A binder for this site on interleukin-1 from Jaculus jaculus had to satisfy two kinds of chemistry at once: exposed hydrophobic side chains on the target's strands and loops, and positively charged arginines scattered around them.

Target sequence: MCSLPMARYYIIKDADQKSLYIRDGHLLVGDPDSDNCSAEKICVLPNRGLDRTKVPIFLGIQGGSRCLACVKTREGPSLQLEDVNIEDLYKGGEQATRFTFFQSSLGSAFRLEAAAFPGWFLCGPSEPQQPVQLTKDSEPLAHTEFYFEQSR

Starting design, a helical minibinder of 89 residues: QAEEIFEELEDIKFDIEELFGGSEGLEEFRILFNKLQLIFVKLYWAYEDLEEAESEEEEEELEEEYERIEEKFESVAEEILELIEEKLQ

Computed backbone of the complex, before any changes:
């Protein structure tokens, strides 16, 4: 059965109005115009296999053909982009924990906690035009607050 | 129904942000819209679960959950509309 006819798409910005965008295959936070790029339309679909009280979602790029993944490296939890179709994650019925973020509100913003690494959140570094990352620092003053703007 | 309401409210949010950017009341709108967005996701899940129910017992249980979430959605949507009405006066 088709669950959702279309995923919802958002432009995601941080508290400094910097946007998520793609340059040379990397997901960056900054001013896309400075790199002759456009803000990336982030594809969002729910993970139906996890605790729904925490709002588990998948985050896709390039039309959902690649997804954000949280993996363990020698340096700790790290964010990577994997060539997995977001709709296949949704339809597969498997727990896809490494692709899952828990979306929660913090005031007028959202935070995105890695389901695979509790206490680690999606963040943008303080310097612009740098890759989006995972951080354990959950302080709201910085880099873990994001705003979802409907893509028209 | 809820999908149509949600999309209409997002259109209104866009117009309000454009018209009243920098307004001291804008934060209150954003908090409520964020709350609504999260409830909408839960409502969409509940709707799909109901569509996939395999027995009358499961269907009845899922319908009750859907209605519970729908009531929360409608309550927040009304709160947003009341806030908009207040600001336009």

The binder's second helix lay across the site, with the first helix alongside. All structures and binding outcomes here were computed, and none was measured.

## Candidate 1

With R to H at position 30 and I to Q at position 31, the binder was predicted to underperform the starting design. R30 had rested against the target's S108, and I31 against G107 and S108. The variant could not be placed reliably, so its contacts were unknown. Both edits were dropped.

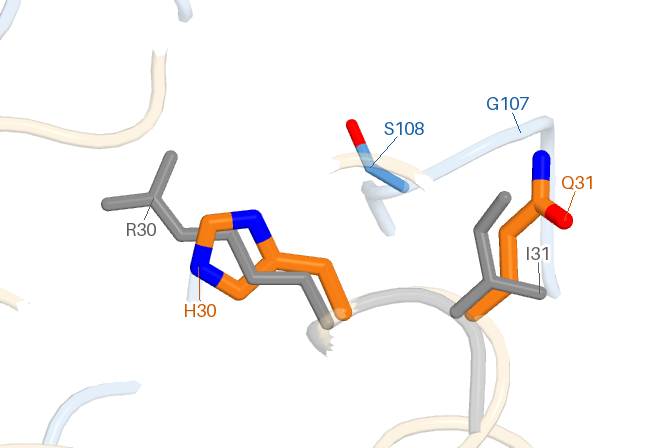
R to H at 30 and I to Q at 31 by target G107 and S108, with old side chains gray, new ones orange and target residues blue. Dashes in these pictures mark polar contacts in a single prediction; some don't hold up in repeat predictions, and the text doesn't count them.

## Candidate 2

The variant with V to F at position 41, Y to E at position 44 and E to H at position 48 was a keeper, predicted to bind better. V41 had packed against the target's V55, whereas F41 only brushed V44, V55 and Q103. Binder position 44 traded light contact with target L4 and P5 for light contact with R8, a suitable neighbor for an acid. Position 48 exchanged a salt bridge to target R48 for packing on P5. No single edit could be credited, and all three entered the running best.

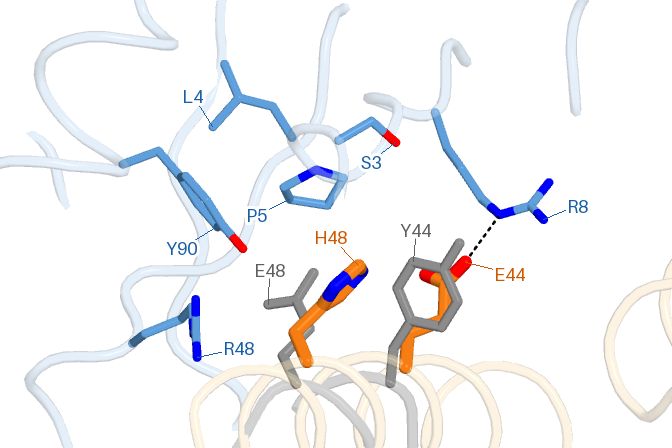
E to H at 48 and Y to E at 44, near target L4, P5, R8 and R48.

## Candidate 3

Together, E to H at position 27, I to Q at position 31 and D to Q at position 49 made predicted binding far worse. E27's hydrogen bond to target S108, I31's packing and D49's salt bridge to target R52 were all at stake, and no dependable pose emerged. Q31 had now appeared in two losing variants, hinting that this spot preferred a nonpolar side chain.

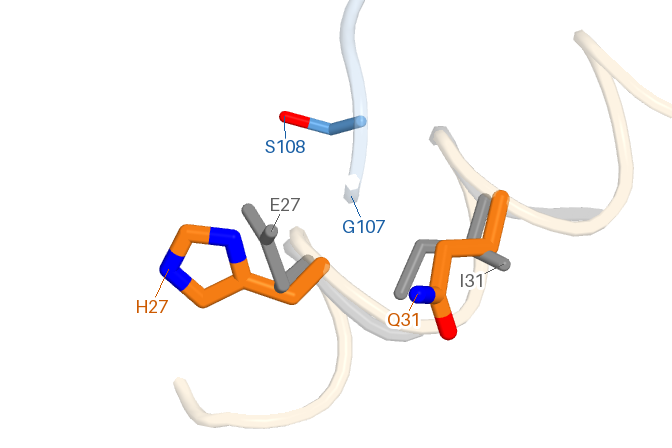
I to Q at 31 and E to H at 27, overlaid on the earlier pose by target G107 and S108.

## Candidate 4

Carrying E to A at position 27 and Q to S at position 37, the binder was expected to trail the running best. The shorter side chains no longer held target S108 and F110, respectively. Binder E3, E7 and F40 also lost hold of target R8, so the disturbance reached beyond the edited positions.

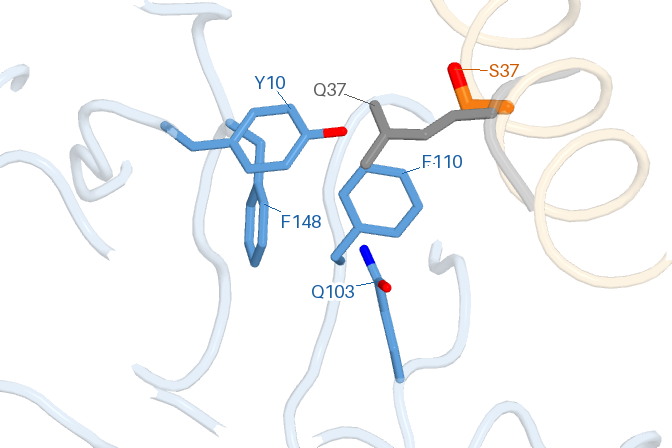
Q to S at 37, near target Y10, Q103, F110 and F148.

## Candidate 5

The variant with E to N at position 7 and Q to M at position 37 was kept for its better predicted binding. N7 replaced a salt bridge to target R8 with a hydrogen bond. M37 retained target F110 and also reached F148, plausibly because a flexible, nonpolar chain fits well against aromatic rings. Binder W45 gained target M6 and I57, and H48 gained M6. Both edits went forward, their separate shares unknown.

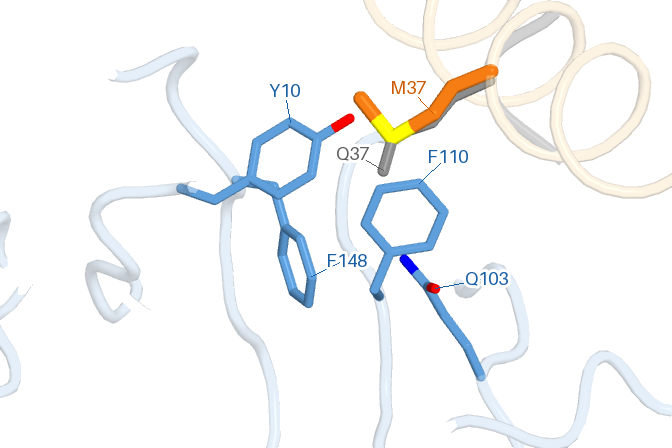
Q to M at 37, near target F110 and F148.

## Candidate 6

Reverting N to E at position 7, F to V at position 41 and E to Y at position 44 made the modelled binding far weaker. E7 recovered its salt bridge to target R8, and Y44 found L4, P46 and Y90, hydrogen-bonding to the last. However, E44's packing on target M6 and salt bridge to R8 disappeared. F41 had by now settled against target Y10, while V41 merely grazed P46 and V55. The new contacts apparently did not repay those losses.

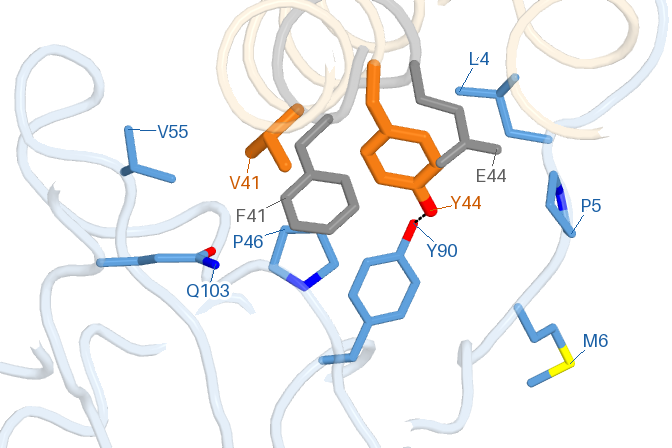
E to Y at 44 and F to V at 41, near target L4, M6, P46, V55 and Y90.

## Candidate 7

With E to D at position 10 and E to Q at position 27, the binder was predicted to fall short of the running best. The shorter D10 paired with target R152, giving up E10's salt bridge to R8 and packing on Q150. Q27 scarcely reached target S108, and binder W45 lost M6. Either edit could have been responsible.

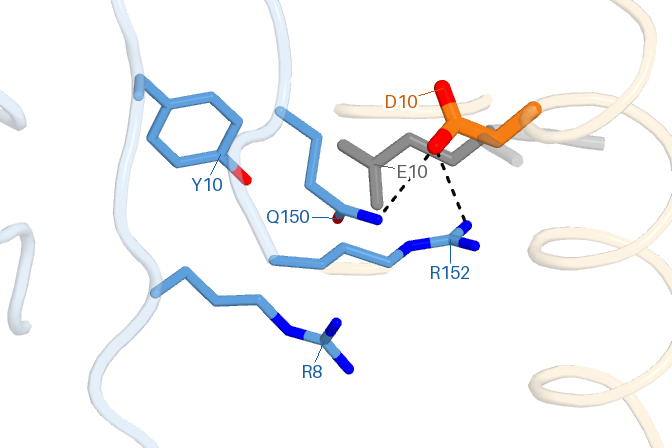
E to D at 10, near target R8, Q150 and R152.

## Candidate 8

The variant with F to V at position 40 was dropped, with weaker predicted binding. F40 had lain against target R8, which valine hardly reached. Binder E10 lost its salt bridge to R8, and W45 lost target M6 and I57. The large ring may have supported the surrounding interface.

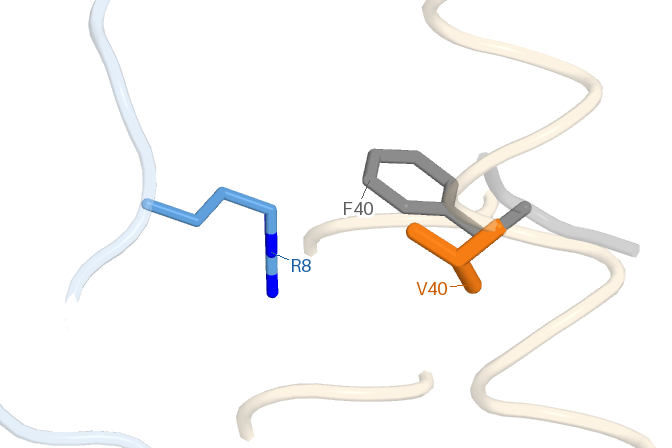
F to V at 40, beside target R8.

## Candidate 9

On its own, K to L at position 42 made predicted binding far better, and it joined the running best. K42 had touched target T53, while L42 packed against R52. Leucine probably suited the arginine's aliphatic stem and removed a positive charge from its vicinity. Binder F41 gained target M6 and R8, E10 moved from R8 and Q150 to a salt bridge with R152, and F40 left R8.

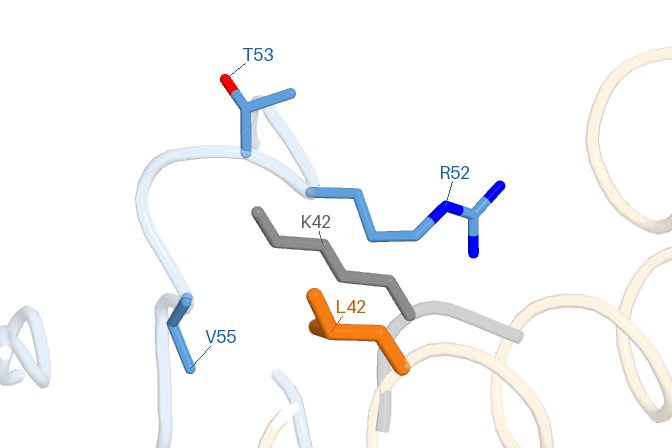
K to L at 42, near target R52, T53 and V55.

## Candidate 10

With L to H at position 38 and E to R at position 44, the binder was expected to lag far behind the running best. H38 kept L38's packing on target Q103 and F110, adding V55 and a hydrogen bond to Q103. R44 hydrogen-bonded to the backbone of target P5 and M6, but put a positive charge beside R8, where E44 had formed a salt bridge. Binder E10, F41 and W45 also lost contacts. Repulsion was a likely cause, although burying a polar histidine may have contributed.

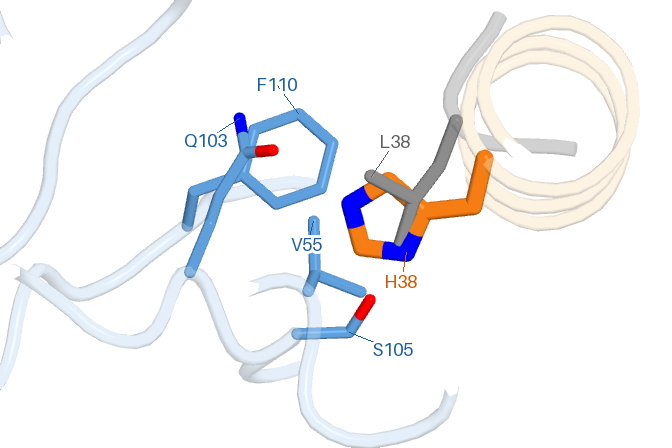
L to H at 38, near target V55, Q103 and F110.

## Candidate 11

The variant with S to T at position 23, W to L at position 45 and E to R at position 85 was discarded, with far worse predicted binding. Binder positions 23 and 85 had no lasting target contact before or after. W45 had spanned target M6, P46, N47, R48, R52 and P56, and leucine let go of M6 and N47. Binder F41 lost M6 and R8 too.

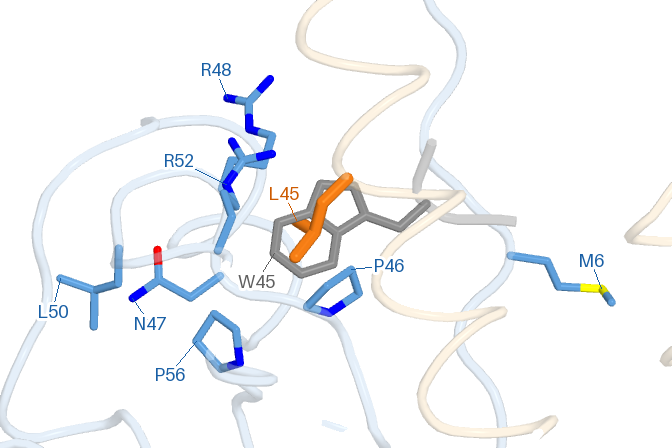
W to L at 45, near target M6, P46, N47 and R48.

## Candidate 12

Combining W to L at position 45, E to K at position 51 and E to Y at position 59 left computed binding far worse. Binder positions 51 and 59 stayed clear of the target. L45 held only target P46, R48 and R52, and F41 again lost M6 and R8, casting suspicion on the shared edit.

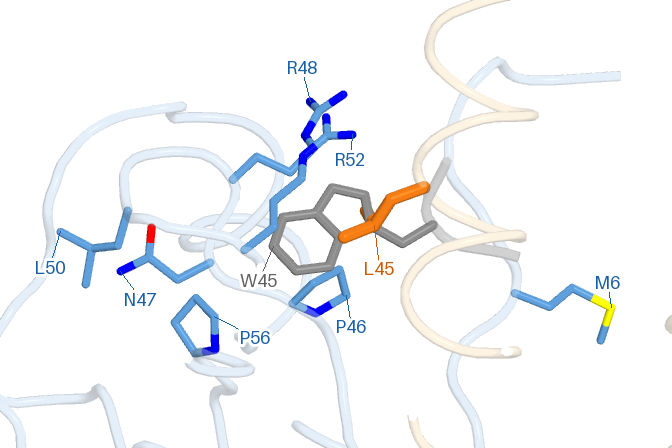
W to L at 45, near target P46, R48, R52 and P56.

## Candidate 13

With only W to L at position 45, the binder was predicted to fall far below the running best. L45 kept target P46, R48 and R52 and added a backbone hydrogen bond to R52, but the pose shifted, and binder F41 and E44 both left target M6. This edit alone thus sufficed for a large loss, suggesting that tryptophan's broad ring anchored the helix.

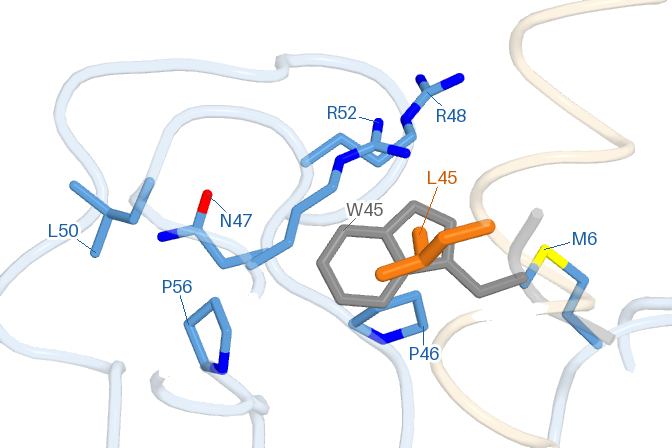
W to L at 45, with target M6, P46, R48 and R52.

## Candidate 14

The variant with I to L at position 5, F to L at position 33 and E to G at position 71 was set aside for weaker predicted binding. None of these positions held the target before or after, though binder E10 lost its salt bridge to R152. Altered internal packing or a helix-loosening glycine might have mattered, but the contacts left the cause open.

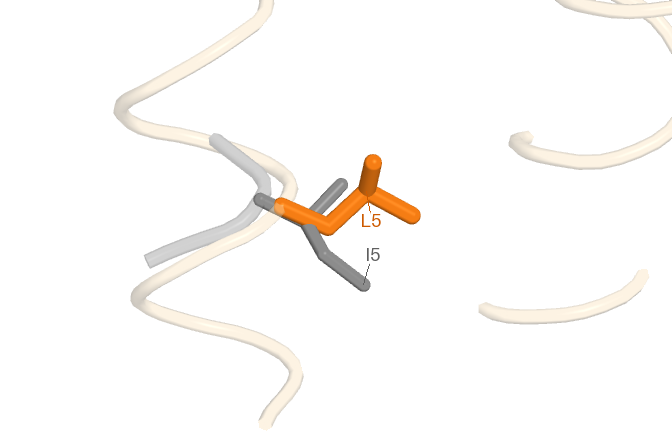
I to L at 5, with no target residue close enough to draw.

## Candidate 15

Changing S to T at position 23 made essentially no difference to predicted binding. Neither residue in this binder loop engaged the target steadily, and S23 stayed.

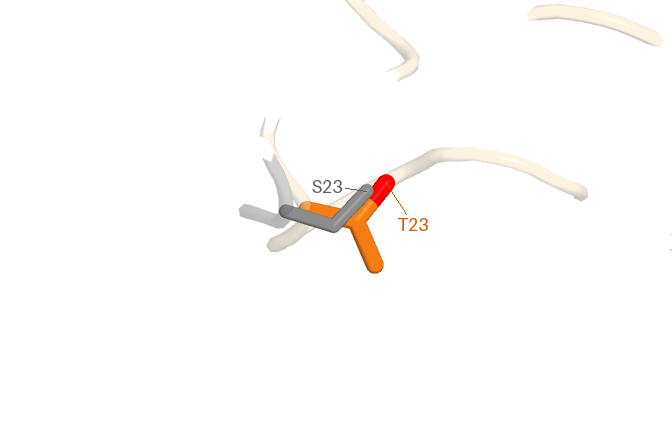
S to T at 23, with no target residue close enough to draw.

## Candidate 16

With F to H at position 20, the binder was expected to underperform the running best. Neither side chain, on the first helix, held the target, yet binder F41 lost target R8. Any effect was presumably indirect, perhaps through poorer packing between the binder's helices.

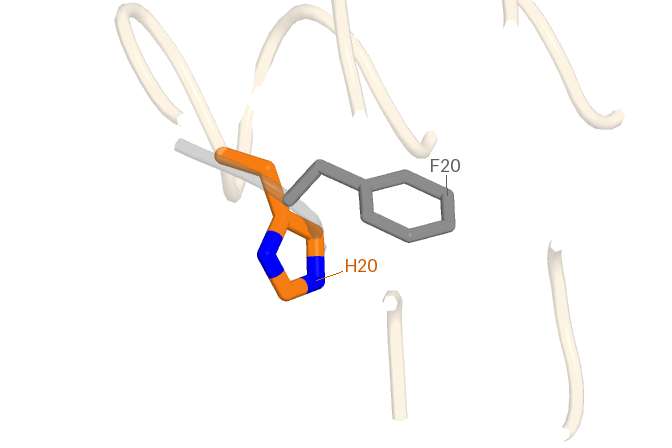
F to H at 20, with no target residue close enough to draw.

## Candidate 17

The variant with E to T at position 27 brought no clear gain or loss in predicted binding. Threonine gave up the hydrogen bond to target S108, so that bond appeared dispensable. This shifted suspicion toward the accompanying edits in candidates 3, 4 and 7, without settling them. E27 was retained.

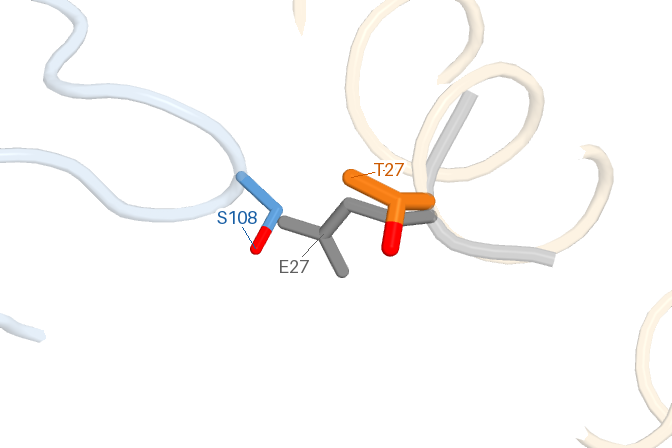
E to T at 27, beside target S108.

## Candidate 18

Changing D to S at position 11 left modelled binding about the same, and D11 stayed. Serine lost the salt bridge to target R152, perhaps cheaply because binder N7 and E10 also served that arginine.

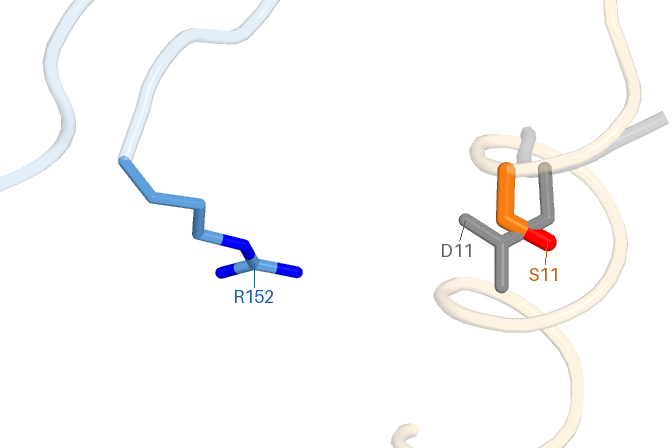
D to S at 11, beside target R152.

## Final design and what the target favored

The overall best was candidate 9, predicted to bind far better than the start, with a confidently modelled interface. It carried N7, M37, F41, L42, E44 and H48.

Final sequence: QAEEIFNELEDIKFDIEELFGGSEGLEEFRILFNKLMLIFFLLEWAYHDLEEAESEEEEEELEEEYERIEEKFESVAEEILELIEEKLQ

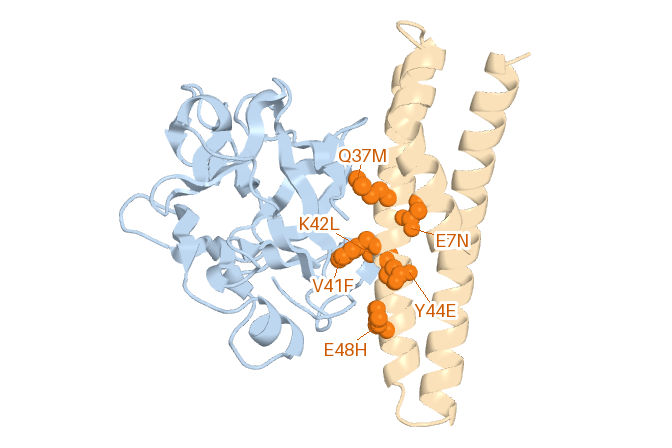
The final complex, with the target pale blue, the binder pale orange and side chains changed from the start as orange spheres.

The predictions favored a hydrophobic stripe along the binder's second helix. The clearest evidence was for tryptophan at 45, spread across target M6, P46, R48, R52 and P56, and leucine at 42 against R52. Phenylalanine at 40 also beat valine. Support from combined edits extended to F41 over target M6, P46, V55 and I57, M37 and L38 on F110, and I31 on the G107–S108 loop.

Around that stripe, the favored design set acids against the target's arginines: binder E44 with R8, E10 with R152, D49 and E65 with R52, and E52 with R48, though none was tested alone. The polar contacts from binder positions 11 and 27 appeared optional. The predictions argued against shrinking the aromatics, making F20 polar or placing lysine at 42, and less conclusively against a positive charge at 44 or polar residues at 31 and 38.